Side-chain substitutions in a minibinder against a RovC-like DNA-binding domain

Target, the T6SS transcription factor RovC-like DNA binding domain-containing protein from Alphaproteobacteria: MRGSSCAGIPTIAATMTVCAARRPAGQALHCPIGAPPPHSGGCDFLLDPDRSANETAIFWRPEVVASVLMLEAAPAVFRMARRLEQLDLTHATLHAQPGGEGAIVIADPDGDHYLVAGAIDPAQPLAILLPLDDNFHIRTEAALRFQRRLFGRAAGPLPRALTLTPRHRLRLVRMVRALDGRSAGATYREIAGVLFDTPRQSAAEWKTSSIRAQTIRLVKDAQTMMHGGYLRLLAGR

Starting minibinder, 76 residues: MKHAKKLSENIIKFVRKQLKEGKATLDQLKNMLAVVLYMMGVDEALGFVETEEGRKIYEELEEVAKELSEKIIEKS

The two are predicted to dock like this:
């Protein structure tokens, strides 16, 4: 299945539909130009819909990733709260998730903000849902950073623990799969074909491709992670 | 799932050692908690938790996450 169903740059209405879910027209969201550098895999929500969508969805679930914020409609009595229509989303990247939720990445020099939202009327006041679980302190730190950004202030740096974003978690999954593949005798080319959905390259195209470079780096980083790199993560380094 | 198992076991072992020694700072405890939670998500995404071995490891990750949370509250 091709992820090329992006039908041009999303209009403001398409963006608001994802966040409000008023009429999910079945249109695929257009991948914004703000995709990560090529070494990070570019626009990733369109390339492996069967596997990648499920893996991506789990890493956008706030019960798995405490730094991902849940936007909800607040009760109407909170008339002074910001509304979805009042948010400046011109620098946001939008990703459709299974189940009708939208995933929102808002770029920030102090570290990006990751949010999920279901159907929200753009004119309703907004709230952040903070479950009273063991991760409450992490969720509160993320929420305050986002609130500062919303009110035109510097968000402040993410604690090291919160910089392990959904993309980094997906990358860790890919690292483990790549190592299991190497243990089973897979070549880098075979690994790339499974992980990055690039099945048709000549040997010459493969040799110079960014996917080859990404795959080699992924396996190297995976080996490093297994041979002590996890200790640096645990130490915050 | 061989590498998921090994990575999870190494993380659990390290965190348990830090909790036993009792010398971790608040920032170190928060960072360990975030990494434990990340690994739980990775094990779910890999399907490792669907195995009996993965389920046991997931329960151990949950256990150390709760201990870390308690220590963080104590030091907060």
């Amino acid at each position: 299945m091709r992820g090329s169903s992006c039908a041009g740059i999303p209009t403001i209405a398409a963006t608001m539909t994802v966040c409000a879910a008023r009429r999910p027209a079945g249109q695929a969201l257009h991948c914004p130009i703000g995709a990560p550098p090529p070494h990070s895999g570019g626009c990733d929500f369109l390339l492996d819909p069967d596997r990648s969508a499920n893996e991506t969805a789990i890493f956008w679930r706030p019960e798995v990733v405490a730094s991902v914020l849940m936007l909800e409609a607040a009760p109407a009595v909170f008339r002074m709260a910001r509304r979805l229509e009042q948010l400046d989303l011109t620098h946001a990247t939008l990703h459709a998730q299974p189940g009708g939720e939208g995933a929102i990445v808002i770029a920030d020099p102090d570290g990006d903000h990751y949010l999920v939202a279901g159907a929200i009327d753009p004119a309703q006041p907004l709230a952040i849902l903070l479950p009273l679980d063991d991760n409450f302190h992490i969720r509160t730190e993320a929420a305050l950073r986002f609130q500062r950004r919303l009110f035109g202030r510097a968000a402040g740096p993410l604690p090291r623990a919160l910089t392990l974003t959904p993309r980094h978690r997906l990358r860790l999954v890919r690292m483990v799969r790549a190592l299991d593949g190497r243990s089973a005798g897979a070549t880098y080319r075979e690994i790339a074909g499974v992980l990055f959905d690039t099945p048709r390259q000549s040997a010459a195209e493969w040799k110079t491709s960014s996917i080859r470079a990404q795959t080699i780096r992924l396996v190297k980083d995976a080996q490093t992670m297994m041979h002590g790199g996890y200790l640096r993560l645990l130490a915050g380094r | 799932m061989k590498h998921a198992k090994k990575l999870s076991e190494n993380i659990i072992k390290f965190v348990r050692k830090q909790l036993k020694e009792g010398k971790a700072t608040l920032d170190q405890l928060k960072n360990m908690l975030a990494v434990v939670l990340y690994m739980m998500g990775v094990d779910e995404a890999l399907g490792f938790v669907e195995t009996e071995e993965g389920r046991k490891i997931y329960e151990e990750l949950e256990e150390v996450a709760k201990e870390l949370s308690e220590k963080i509250i104590e030091k907060s």

All structures and binding changes described here were computed, not measured in the lab.

The binder's first helix lay against target Leu179, Met226, Tyr230, Leu231 and Leu234. Its second helix crossed target Ala161, Leu233 and Leu234 and followed the helical stretch from Arg169 to Arg177. Its third reached a more polar edge at target Asp134 and His137. Each trial began from the best design so far, called the parent.

Trial 1. Benchmarked against the starting design, the Phe14 to Glu variant ranked higher for predicted binding. Both side chains rested on target Leu231 and Leu234 from the first helix, while binder Tyr38 gained a hydrogen bond to the backbone of target Thr165. Glutamate may suit a partly exposed position, its methylene groups touching the leucines while its charge stays solvated. This variant became the parent.

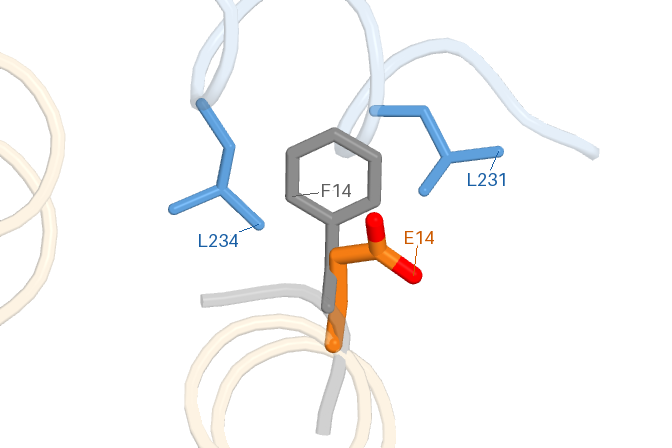
Phe14 to Glu beside target Leu231 and Leu234, with the old side chain gray, the new one orange and target residues blue. Dashes in these pictures mark polar contacts in a single prediction; the text counts only contacts that most of the models share.

Trial 2. Under Asn31 to Lys, predicted affinity moved downward. This second-helix asparagine had hydrogen-bonded to the backbone of target Leu233 and Leu234; lysine instead lay against target Arg160 and Gly236. The short amide probably offered a bonding geometry that the longer cation could not match. The parent was kept.

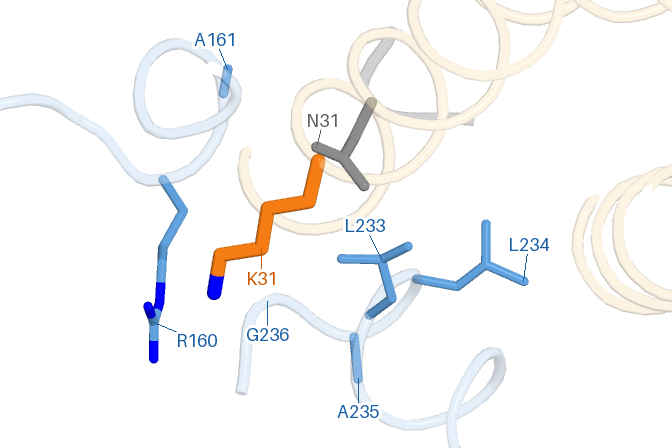
Asn31 to Lys, with target Arg160, Leu233, Leu234 and Gly236.

Trial 3. After Leu7 to Asn, Val15 to Lys and Gly41 to Asn, the binder showed a large loss in modelled affinity. Leu7 had covered target Met225, Met226 and Tyr230, Val15 had grazed target Leu234, and the Gly41 backbone had bonded to target Arg169. The variant could not be placed reliably, so lost hydrophobic packing is only one possible cause. The parent stayed.

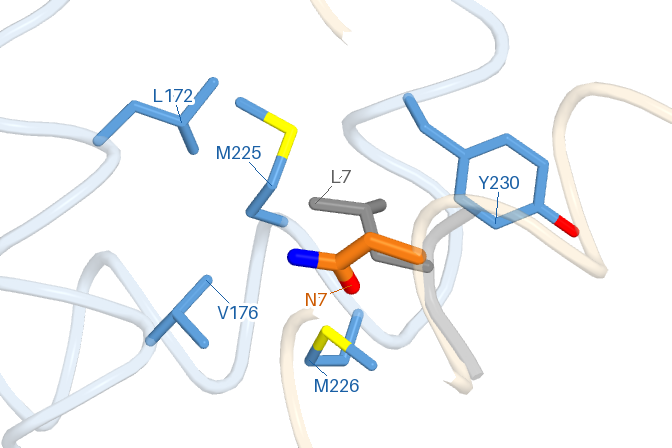
Leu7 to Asn, with target Met225, Met226 and Tyr230.

Trial 4. In silico, the Lys30 to Leu variant's affinity declined sharply relative to the parent. Lysine had leaned on target His137, whereas leucine met target Val64 in a shifted pose, and binder Gly41 lost its bond to target Arg169. This second-helix position may need a polar side chain to hold the binder in register. Leucine was not retained.

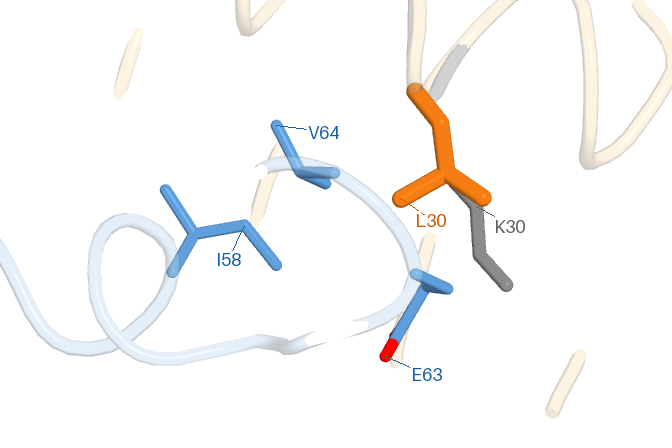
Lys30 to Leu, with target Ile58, Glu63 and Val64.

Trial 5. The variant combining Ala4 to Met, Ala45 to Met and Glu50 to Asn ranked about equally with the parent for predicted binding. Met4 reached target Val176 more fully, position 45 exchanged target Ile58 for Val173, and loop position 50 still had no lasting contact. The added packing may have been offset by lost hydrogen bonds, including that from binder Gly41 to target Arg169. The parent was unchanged.

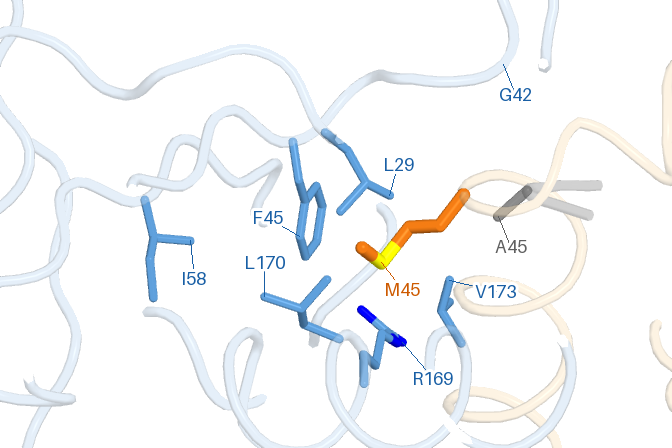
Ala45 to Met, with target Ile58, Arg169 and Val173.

Trial 6. Under Met1 to Arg, Asn10 to Glu and Gly41 to Gln, computed affinity moved far downward. Arg1 approached the like charge of target Arg51, Glu10 added a hydrogen bond to target Tyr230, and Gln41 pressed on target Phe59, Val64 and Val65 while bonding to Arg169. Binder Tyr38 lost its bonds to the target backbone. Repulsion or crowding may have outweighed the new contacts, and the parent was kept.

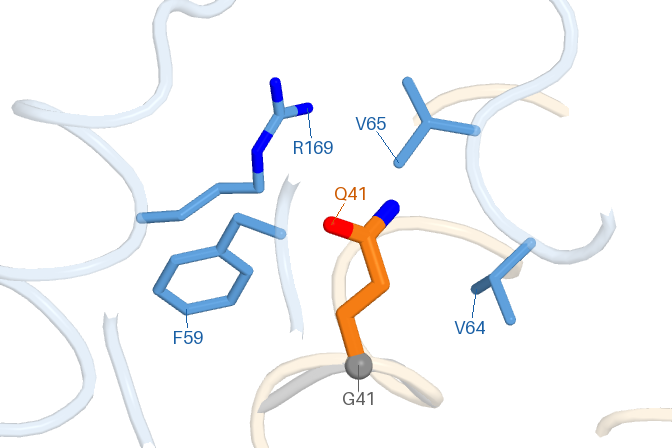
Gly41 to Gln, with target Phe59, Val64, Val65 and Arg169.

Trial 7. After Lys30 to Val, Glu44 to Ile and Leu46 to Val, the binder showed a large predicted loss in affinity. In the parent, Lys30 touched target His137, Glu44 formed a salt bridge with target Arg61, and Leu46 covered target Val173, Val176 and Arg177. No dependable pose emerged, although the nonpolar residue at position 30 echoed trial 4. Nothing was carried forward.

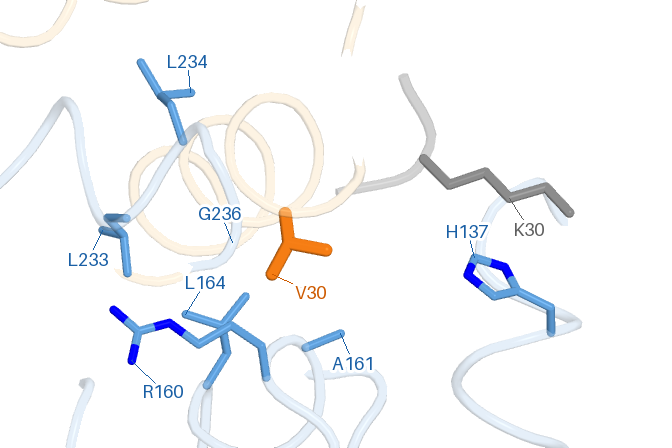
Lys30 to Val, with target His137, Arg160 and Ala161.

Trial 8. In silico, affinity with Asn31 to Lys, Gly41 to Asp and Ser69 to Ala declined steeply. The binder shifted, position 31 traded its bonds to the target backbone for contact with target Gly236, and position 69 moved from target Asp134 to target Ile33. Asp41 formed a salt bridge with target Arg169, a reminder that one attractive pair need not improve a whole interface. The parent remained.

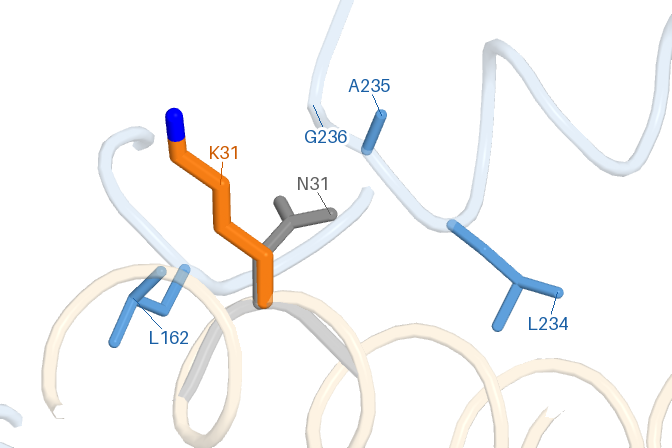
Asn31 to Lys, with target Leu234, Ala235 and Gly236.

Trial 9. Benchmarked against the parent, the variant with Lys2 to Met, Glu14 to Asp and Glu44 to Asn ranked about equally for predicted binding. Position 2 still skimmed target Asp180 and Ser183, and Asp14 kept contact with target Leu231 and Leu234. Asn44 gave up the salt bridge to target Arg61, suggesting that this pair was dispensable. The parent was retained.

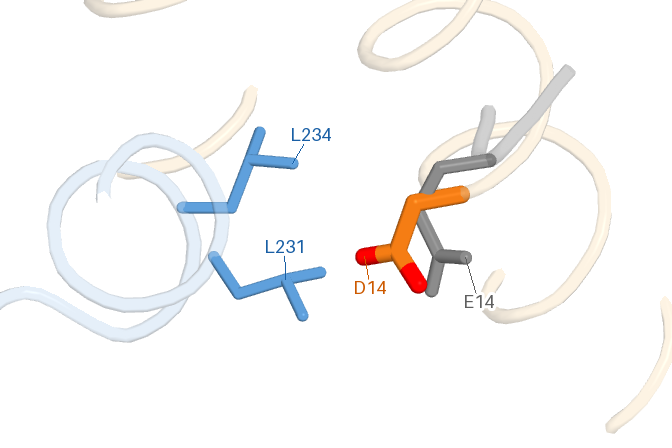
Glu14 to Asp, with target Leu231 and Leu234.

Trial 10. Under Tyr38 to Arg, Val42 to Ser and Glu44 to Phe, modelled affinity dropped sharply. Tyr38 had nestled against target Val65, Leu164 and Arg169, Val42 had covered target Leu172 and Val173, and Glu44 had paired with target Arg61. The variant's placement was uncertain, but putting charged and polar groups at two packing positions plausibly hurt. The parent stayed.

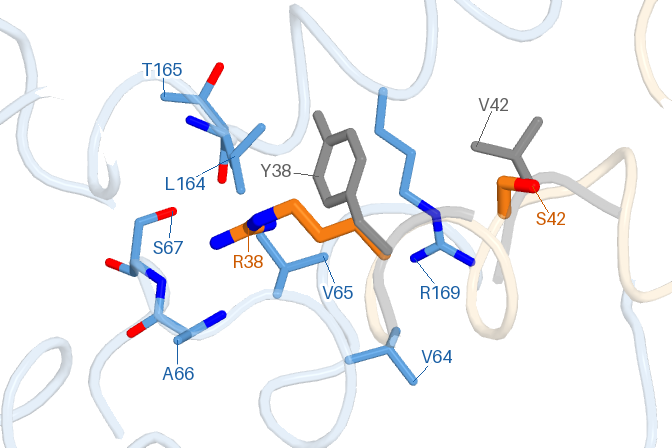
Tyr38 to Arg and Val42 to Ser, with target Val65, Leu164 and Arg169.

Trial 11. After His3 to Tyr, Leu7 to Gln and Ala45 to Lys, the binder showed a large loss in expected affinity. His3 had bonded to target Asp180 and, like Leu7, rested on target Met226, while Ala45 had touched target Ile58. No reliable pose was found. As in trial 3, an amide had replaced Leu7, making that substitution a suspect without isolating it. The parent was kept.

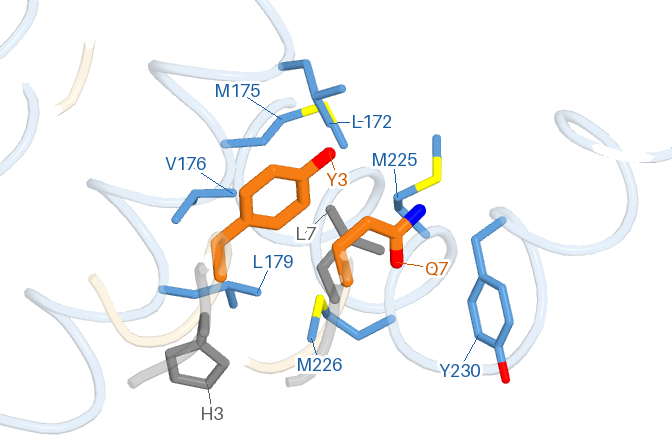
His3 to Tyr and Leu7 to Gln, with target Leu179, Met226 and Tyr230.

Trial 12. In silico, affinity with Lys30 to Ala, Glu44 to Leu and Ala45 to Arg fell far below the parent's. These positions had met target His137, Arg61 and Ile58, respectively. In a different pose, Ala30 touched target Trp60, Leu44 grazed target Val18 and Arg45 bonded to target Ser52. These contacts apparently could not replace the original interface, and the parent remained.

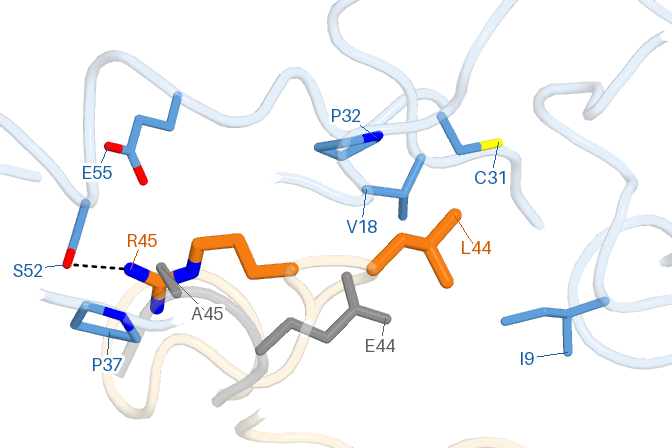
Ala45 to Arg and Glu44 to Leu, with target Val18 and Ser52.

Trial 13. The Lys2 to Tyr variant ranked about level with the parent for predicted binding. Lysine had only brushed target Asp180 and Ser183, and tyrosine only brushed Asp180. Together with trial 9, this suggested a tolerant, peripheral position. The substitution was not kept.

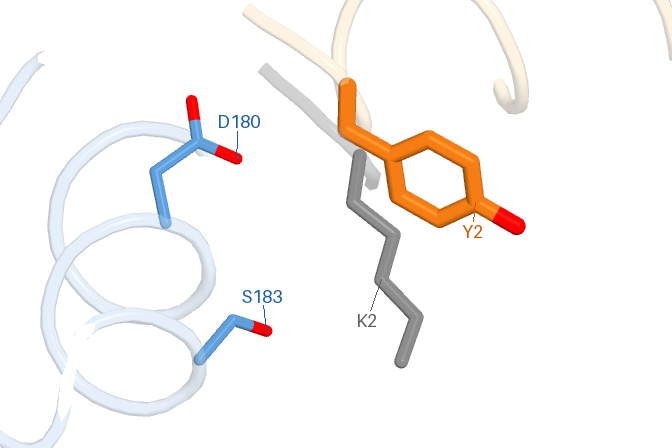
Lys2 to Tyr, with target Asp180 and Ser183.

Trial 14. Under Leu37 to Tyr, Tyr38 to Met and Leu46 to Val, predicted affinity moved upward. Tyr37 settled against target Asn135, which leucine had scarcely reached. Met38 lacked tyrosine's hydrogen bonds but kept target Leu164 and Arg169 and added Leu172 and Leu233, while Val46 retained only target Arg177. Flexible methionine may fit this leucine-rich surface better, though no substitution was tested alone. All three entered the new parent.

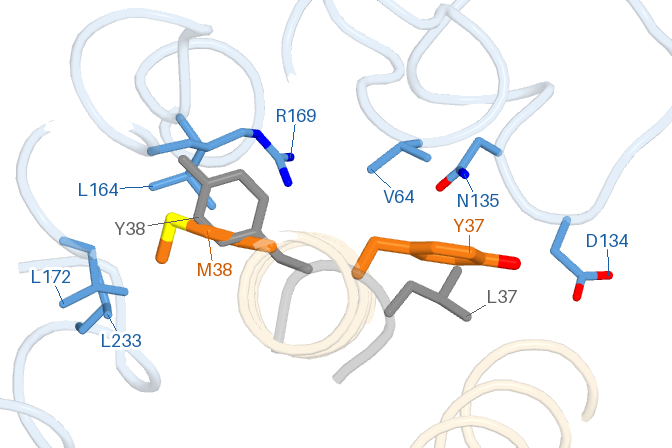
Tyr38 to Met and Leu37 to Tyr, with target Asn135, Leu164, Leu172 and Leu233.

Trial 15. After Lys2 to Arg, Lys30 to Glu and Gly47 to Asp, the binder showed a gain in computed affinity over that parent. Lys30 had touched target His137 and paired with target Glu141; Glu30 instead hydrogen-bonded to His137 and lay on target Ile138. Binder Asp27 and Met38 gained bonds to the backbone of target Arg160 and Val64, respectively. Arg2 and Asp47 made little or no contact, but their share cannot be separated from that of Glu30. This variant became the parent.

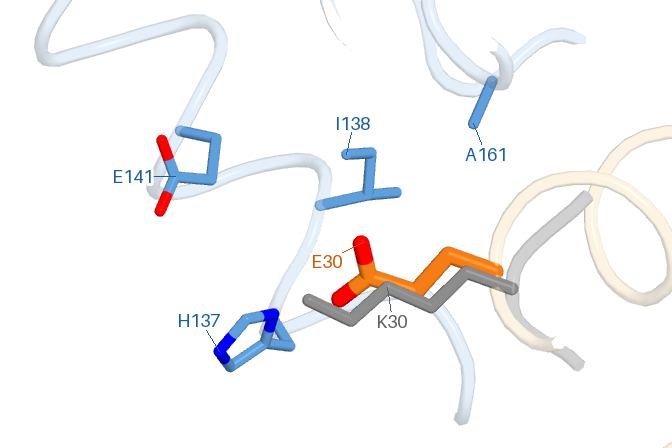
Lys30 to Glu, with target His137, Ile138 and Glu141.

Trial 16. In silico, affinity with Gln28 to Trp, Asn31 to His and Tyr37 to Trp declined greatly. Position 28 had no stable contact before or after. The pose shifted, His31 lacked the bonds to target Leu233 and Leu234, and Trp37 left tyrosine's place on target Val64, Asp134 and Asn135. The larger rings may have fitted poorly, and the parent was kept.

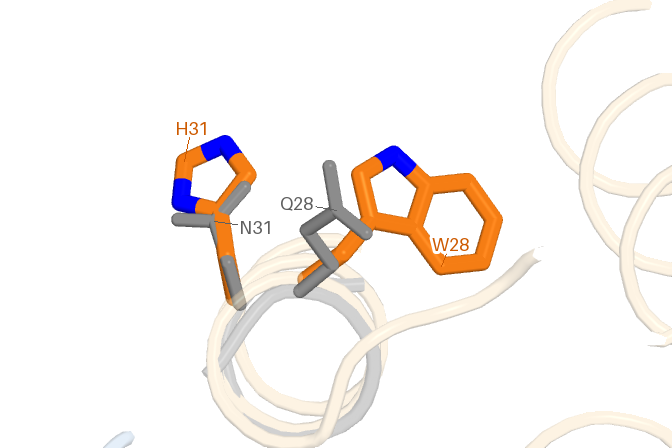
Asn31 to His and Gln28 to Trp on the binder.

The best design came from trial 15 and ranked far above the start for predicted binding. Its substituted residues were Arg2, Glu14, Glu30, Tyr37, Met38, Val46 and Asp47.

Final sequence: MRHAKKLSENIIKEVRKQLKEGKATLDQLENMLAVVYMMMGVDEAVDFVETEEGRKIYEELEEVAKELSEKIIEKS

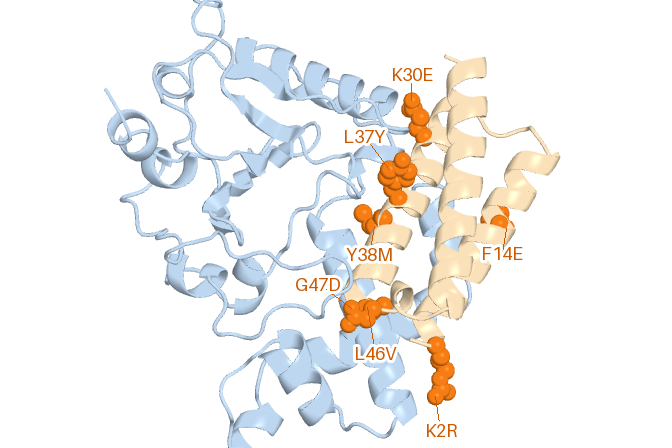
The final complex, with the target pale blue, the binder pale orange and side chains that differ from the start as orange spheres.

For this target, the predictions favor a hydrophobic center: binder Leu7 on target Met226 and Tyr230, binder Ile11 and Val35 on target Leu234, and binder Met38 and Val42 around target Leu172. Around it they favor hydrogen-bonding side chains, with binder His3, Glu30, Asn31 and Tyr37 meeting target Asp180, His137, the Leu233 and Leu234 backbone, and Asp134, respectively. They also prefer an acidic residue to phenylalanine at binder position 14, while position 2 appears permissive.

In the binder, they disfavor lysine at position 31 and nonpolar residues at position 30, most directly leucine. On the weaker evidence of combined substitutions, they also favor keeping Gly41 and avoiding amides at position 7, arginine at 38, serine at 42 and positive charges at 45.